Designing a nanobody against a cupin domain

The target was a cupin domain from Actinomycetes, with the sequence: MVSFLGRRSVGAVVVPPAEALDYRPAEWAGALVVVEHGTLEVECANGVGARFEAGAVLTFANVRPRRLLNPGAVPLVLSMVRPTPHRR

The starting nanobody, numbered sequentially like the target and not by an antibody scheme, was: QVQLVESGGALVQPGGSLRLSCAASGFTVRDYAMRWYRQAPGKEREWVAGMTDRSDKASYEDSVKGRFTISRDDARNTVYLQMNSLKPEDTAVYYCNVFVDRSYWGQGTQVTVSS

The predicted pose of the binder on its target:
């Protein structure tokens, strides 16, 4: 229950080299995201992007991401913490 | 100054092939992840394929896997998209993209797949 169903979920997401994830608000909105390894590139709906290196801490509260991308040759590892049970 | 110029878009029949080129200047393509996107009329721009910095690892959107191949020519500072088994659904303007200090886009090249 820790990773996705507990009172607070702590999960890890791995994005292989060159791959991308579609942003899904149900999974990422309200989460605190930490870049544990690699480089995260965030593409927003308007085509503007931002780059975050390992150690970065971010949220998607005030932006409209479209994709989360791994530009590098090492796995991108993200940790996320979100309140799940009482915040339906 | 970063510039990307796409070329190679054309009108082709279903099942045909095309090779798109993205000539880059202002940075070395091997040092950055390079990506292809496409935008169909009335739709948002979508990611198609990407290639990592410094290595030859590539990834693809599910709908193009096995049909499209991204590649890189370091000597020409150019990225390619080989498109095989083209379908009408592949009709779009294709854009090359790089993130250096921000996102840079080319002007795009039109691919039309029509019988």

All structures and binding effects described here were predicted by computer, not measured.

Round 1. The first substitution was A58W, in the nanobody's CDR2. The starting design could not be placed reliably on the target, so the alanine had no contacts to describe. Predicted affinity rose, and the variant became the running best. The complex now had a defined arrangement, yet W58 only grazed target A18, a contact too slight to explain the gain.

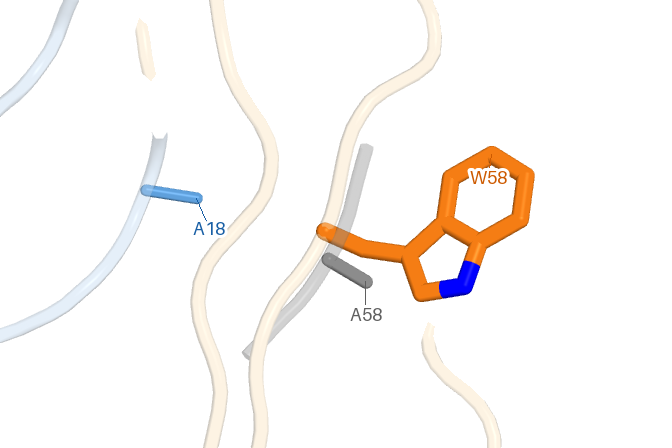
A58W near target A18, with the old side chain in gray, the new one in orange and target residues in blue. Throughout, dashed lines are the polar contacts of just the one model drawn; the text goes by what most predictions agree on, which may be fewer bonds.

Round 2. T52L replaced a CDR2 threonine that lay against target P17, A18 and the P71–G72–A73 loop. Predicted binding was much weaker, and the substitution was dropped. The variant had no dependable placement. Leucine is larger than threonine and has no polar group, which probably suited it poorly to a site beside the backbone of a loop.

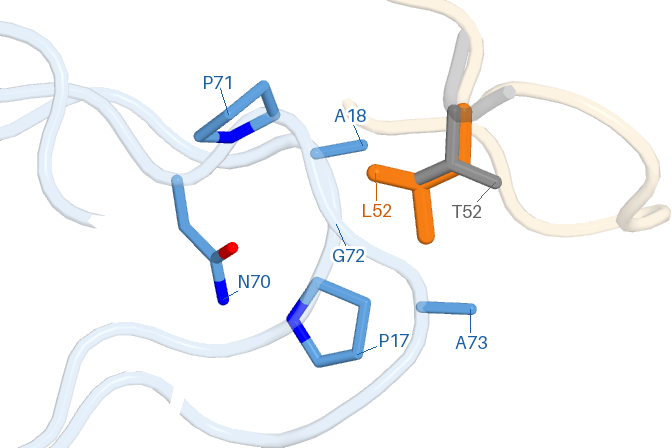
T52L overlaid on the earlier design's pose, with target P17, A18 and N70 to A73.

Round 3. T52I+K57D+F99Y changed three nanobody residues: T52 beside the target's P71–A73 loop, K57 against target P17, and F99 of CDR3 over target E41, G49, A50 and R51. The combination scored far below the running best and could not be positioned with confidence. Isoleucine again made position 52 nonpolar, but the charge reversal at 57 or the added hydroxyl at 99 could also have been responsible.

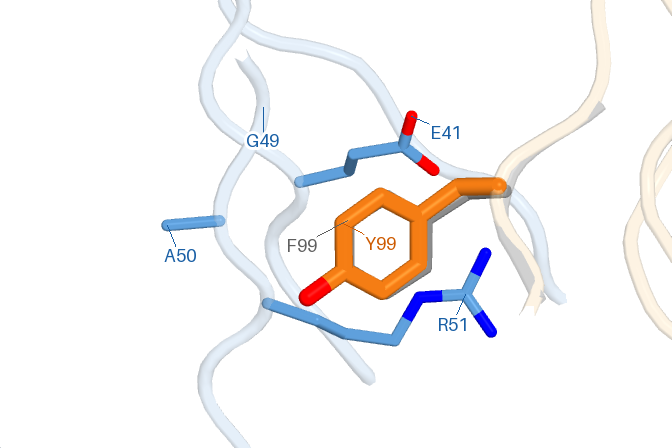
F99Y overlaid on the earlier design's pose, with target E41, G49, A50 and R51.

Round 4. Next came A33S+R35F+F99L. In CDR1, A33 touched target P71, while R35 formed a salt bridge with target E41, rested on L69 and sat near the like-charged R51. Nanobody F99 covered target E41 and G49 to R51. Predicted affinity fell sharply, leaving no reliable complex. Phenylalanine cannot form a salt bridge, a plausible cause, though the other two substitutions may have contributed.

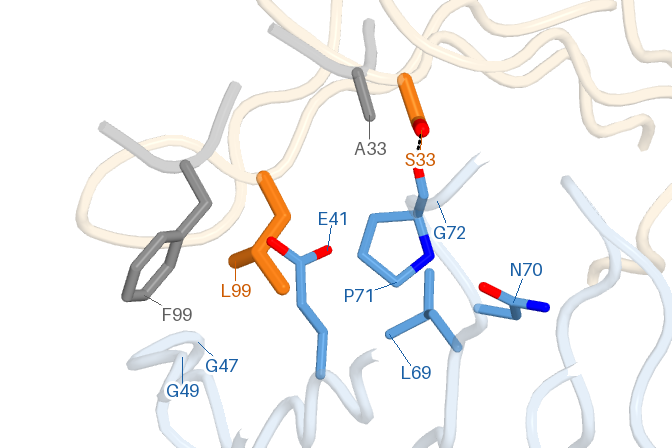
F99L and A33S, with target residues including E41, G49, L69 and P71.

Round 5. S59N altered a CDR2 serine that contacted target A18 and E19 and hydrogen-bonded to E19. It was expected to reduce affinity and was not kept. The variant's position on the target was uncertain. Asparagine can also form hydrogen bonds, so its greater size and different geometry may have been the difficulty this close to the target strand.

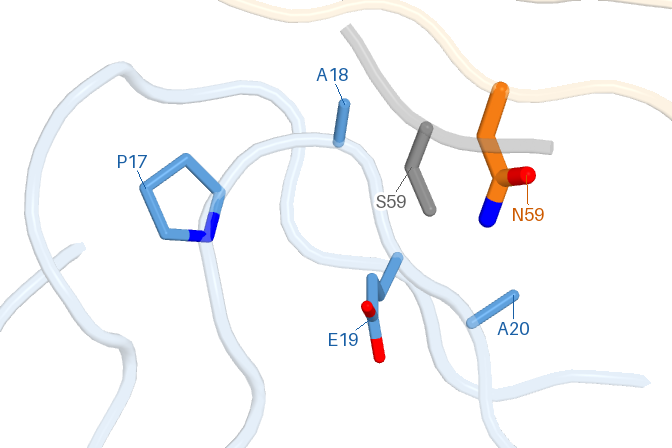
S59N beside target P17, A18, E19 and A20.

Round 6. T52N returned to the threonine lying against target P17, A18 and P71 to A73. This variant scored far above the running best and took its place. N52 touched only target A18 and G72, but it made a hydrogen bond to the G72 backbone. Nanobody D53 also settled against target P71 and G72, and nanobody S103 gained a hydrogen bond to the backbone of target G49. Asparagine and leucine are similar in size, so the contrast with round 2 suggested that a well-placed polar group mattered more here than the amount of surface covered.

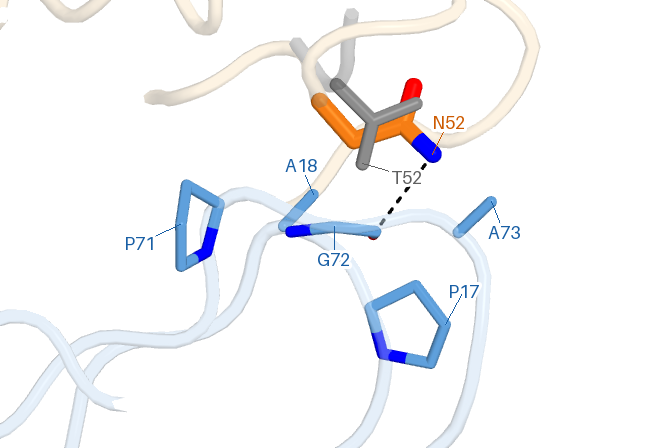
T52N with target P17, A18, P71, G72 and A73.

Round 7. R35W replaced the arginine that paired with target E41, leaned on L69 and lay close to R51. The substitution was expected to hurt badly and was set aside. W35 did make contacts, touching target A20, L69 and P71 and hydrogen-bonding to the A18 backbone, but the salt bridge was gone. Nanobody Y37 also switched from target E43 to R67, and nanobody E44 left target R66. The new contacts apparently could not repay the lost charge pair and the disturbance to the framework's hold.

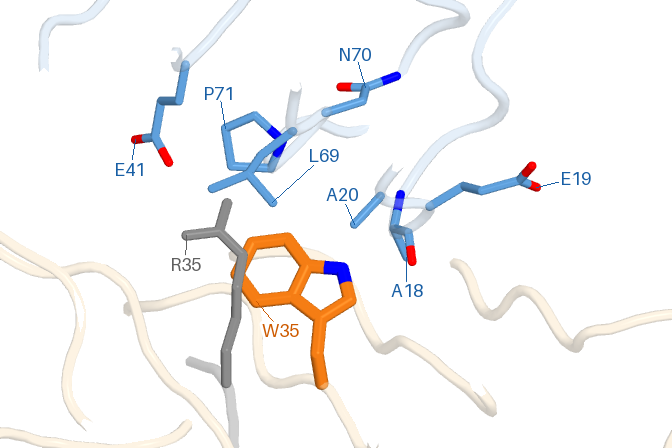
R35W among target residues including A18, A20, E41, L69 and P71.

Round 8. R35D+K57R+S103H changed the nanobody's salt-bridge partner for target E41, its lysine against target P17, and the CDR3 serine bonded to the backbone of target G49. Predicted binding was far weaker than for the running best, and no trustworthy arrangement emerged. An aspartate facing E41 would turn attraction into repulsion, making R35D the likeliest cause, although it was not tested alone.

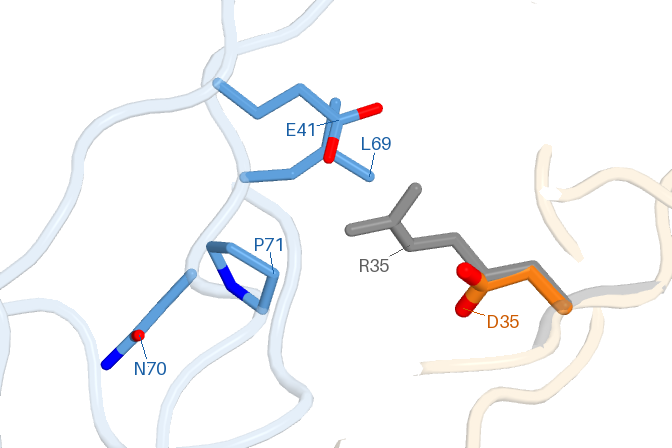
R35D overlaid on the earlier design's pose, with target E41, L69, N70 and P71.

Round 9. In R35K+G50L+S103Y, the outgoing residues were the arginine paired with target E41, a CDR2 glycine that just brushed target A18, and the serine bonded to the backbone of target G49. Together the substitutions were expected to enhance affinity, and all three joined A58W and T52N in the running best. K35 kept the salt bridge without the arginine's closeness to target R51. L50 reached target A18 and L69, both nonpolar. Y103 hydrogen-bonded to target E41 and spread over E41, E43, V48 and G49. A few contacts elsewhere were lost, including a backbone hydrogen bond from nanobody R45 to target R67. Each substitution made chemical sense, but none could be credited individually.

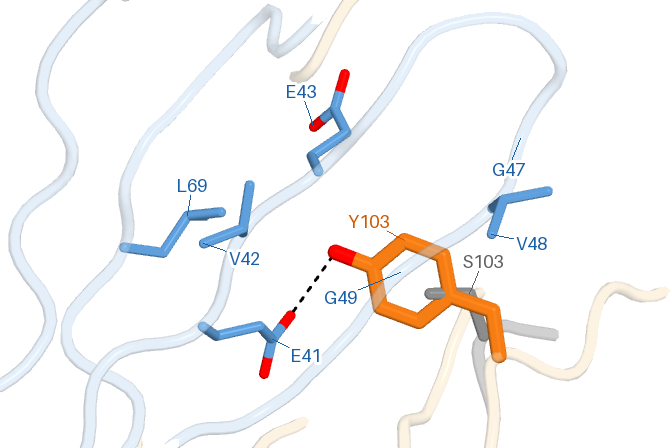
S103Y with target residues including E41, E43, V48 and G49.

Round 10. K35L+S59V+Y103R replaced both nanobody residues bonded to target E41, K35 and Y103, along with S59, which now touched target E19 and hydrogen-bonded to the A18 backbone. Predicted affinity fell steeply, and the variant could not be placed reliably. Leucine and valine have nonpolar side chains, so losing the polar links at 35 and 59 was a reasonable explanation, though the arginine's share was unclear.

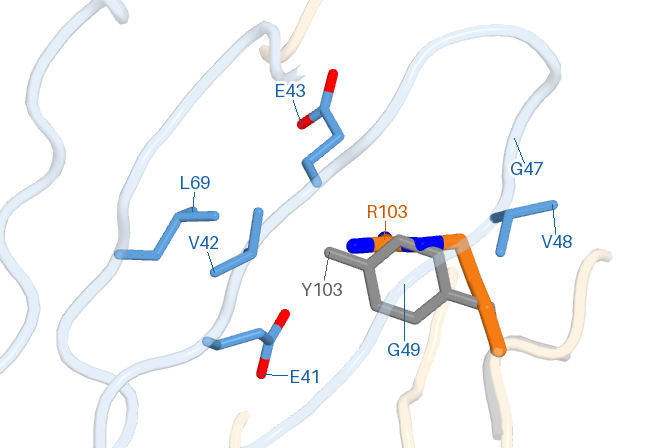
Y103R overlaid on the earlier design's pose, with target residues including E41, E43, V48 and G49.

Round 11. N52S+F99L+Y103T exchanged the asparagine bonded to target G72, the phenylalanine over target G49 to R51, and the tyrosine bonded to target E41. The set scored well below the running best. S52 still touched target A18 and G72 but lacked the hydrogen bond. T103 bonded to the backbone of target G49 and gave up the tyrosine's broad contact. L99 covered much the same patch as before, and it and nanobody V100 gained backbone hydrogen bonds to target R51. These gains probably could not offset what the shorter side chains at 52 and 103 had lost.

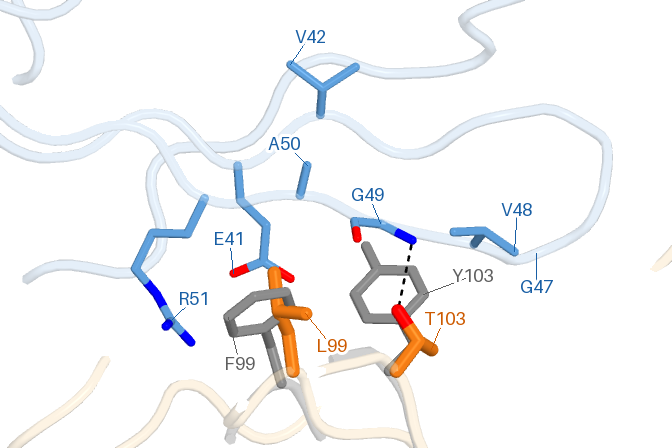
F99L and Y103T with target residues including E41 and G47 to R51.

Round 12. A33W+F99W+Y103F involved the alanine against target P71 and the two CDR3 rings that together covered target E41, E43 and V48 to R51. The trio was expected to reduce affinity greatly, and it gave no dependable complex. Two tryptophans may have crowded the interface, and phenylalanine lacks the hydroxyl with which tyrosine could bond to target E41. These effects could not be separated.

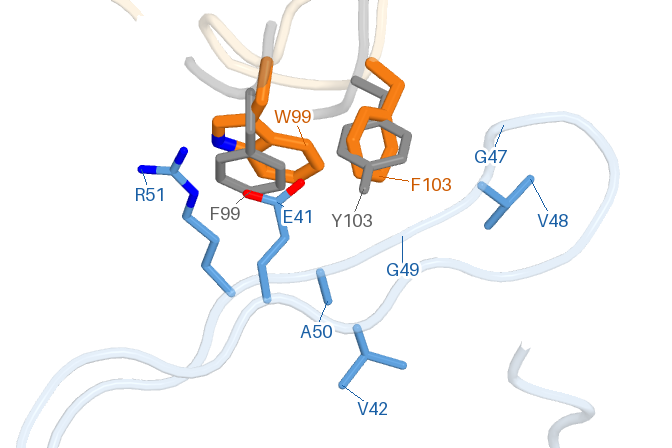
Y103F and F99W with target residues including E41 and G47 to R51.

Round 13. N52F+S59T+F99G replaced the residues hydrogen-bonded to the backbones of target G72 and A18, plus the ring over target G49 to R51. Predicted binding was much weaker. F52 touched target P17, A18 and P71 to A73, and T59 touched A18, but neither kept its hydrogen bond. G99 hardly reached the target. The nanobody shifted, with its D53 now forming a salt bridge to target R51 while its Y37, R45 and W47 lost contacts. Giving up several anchors at once probably caused the shift.

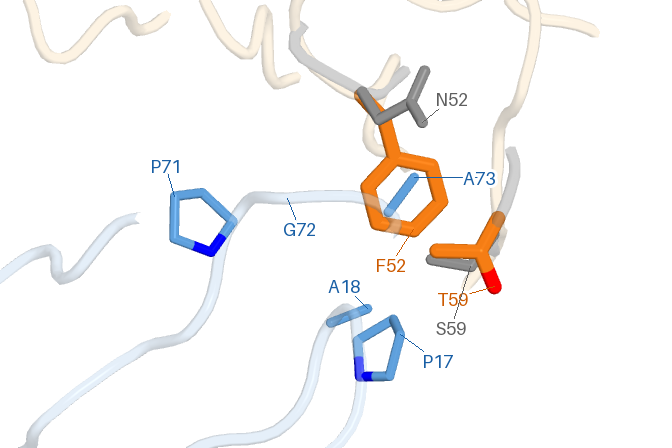
N52F and S59T with target P17, A18 and P71 to A73, the old nanobody overlaid on the new pose.

Round 14. Y103R, this time alone, replaced the tyrosine that bonded to target E41 and covered E43, V48 and G49. Predicted affinity fell, and the tyrosine stayed. R103 formed salt bridges with both target E41 and E43, yet no longer lay flush against E41, and nanobody F99 lost touch with target G49. Exposed salt bridges often yield little because both partners must shed water, so a flat ring may simply have suited this surface better. The milder loss than in round 10 suggested that K35L, S59V or both had added to that decline.

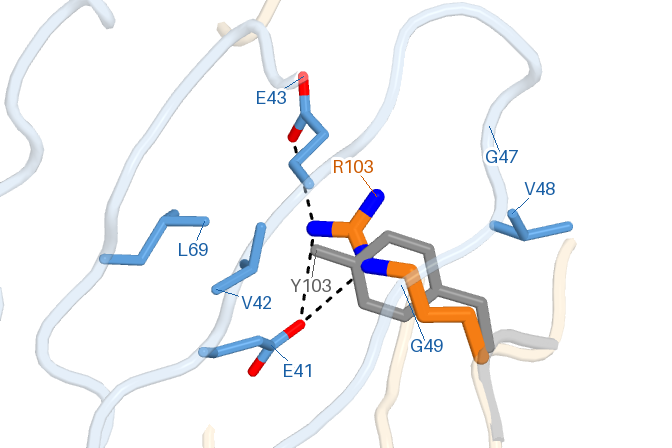
Y103R with target residues including E41, E43, V48 and G49.

Round 15. L50M changed the leucine resting on target A18 and L69. Predicted affinity was essentially unchanged, and the running best kept leucine. M50 held both contacts and also reached target E19. The site seemed to accept either medium-sized hydrophobic side chain.

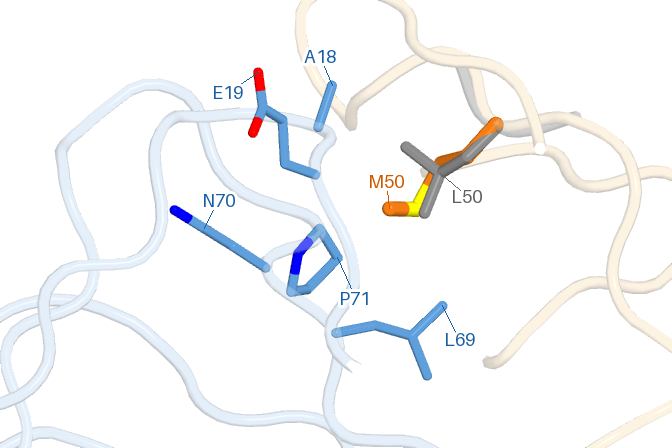
L50M with target residues including A18, E19 and L69.

Round 16. Y103W put a larger ring in place of the tyrosine that bonded to target E41 and lay over E43, V48 and G49. It scored about level with the running best and was not adopted. W103 preserved the hydrogen bond to E41 and the contacts with E43, V48 and G49, although nanobody F99 again lost target G49. Tyrosine and tryptophan both combine an aromatic face with a hydrogen-bond donor, which probably explained their similar showing.

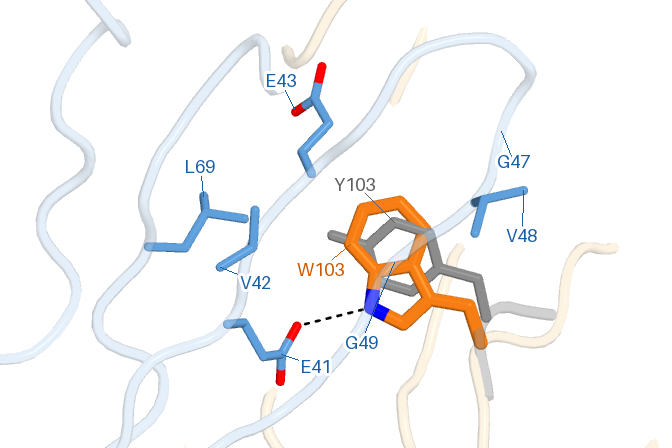
Y103W with target residues including E41, E43, V48 and G49.

The best design overall came from round 9 and carried R35K+G50L+T52N+A58W+S103Y. It had a confidently modelled interface and far stronger predicted binding than the starting nanobody. Its sequence was: QVQLVESGGALVQPGGSLRLSCAASGFTVRDYAMKWYRQAPGKEREWVALMNDRSDKWSYEDSVKGRFTISRDDARNTVYLQMNSLKPEDTAVYYCNVFVDRYYWGQGTQVTVSS

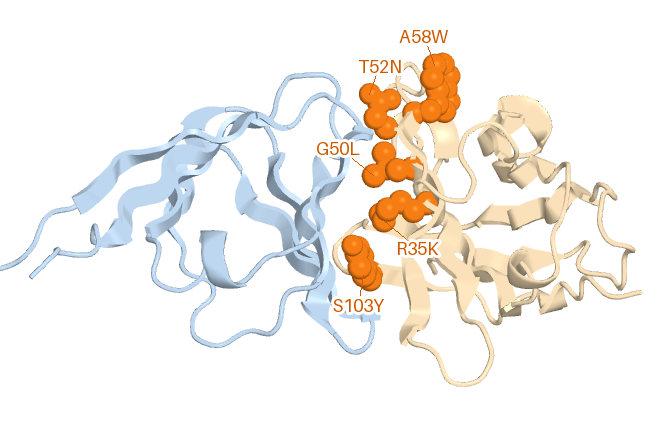
The final complex, with the target in pale blue, the nanobody in pale orange and the side chains that differ from the start as orange spheres.

The predictions favored a binder that engaged target E41 from two positions. At nanobody position 35 they favored a positive charge, lysine or arginine, and every variant without one scored far lower. At 103 they favored an aromatic side chain able to donate a hydrogen bond, tyrosine or tryptophan, over an arginine offering extra salt bridges. In CDR2 they favored asparagine at 52 to bond with the backbone of target G72, leucine or methionine at 50 against target A18 and L69, and a small serine at 59 beside target A18 and E19. Tryptophan at 58 helped for reasons its contacts did not reveal.

Nanobody A33, K57 and F99, on target P71, P17 and G49 to R51 respectively, were changed only in combinations, so their own requirements remained uncertain. Framework residues Y37, E44, R45, W47 and W105 completed the interface and were never varied. The predictions argued against nonpolar side chains at 52, uncharged or acidic ones at 35, and larger ones at 59, and more generally against giving up a well-placed polar bond merely to touch more of the target.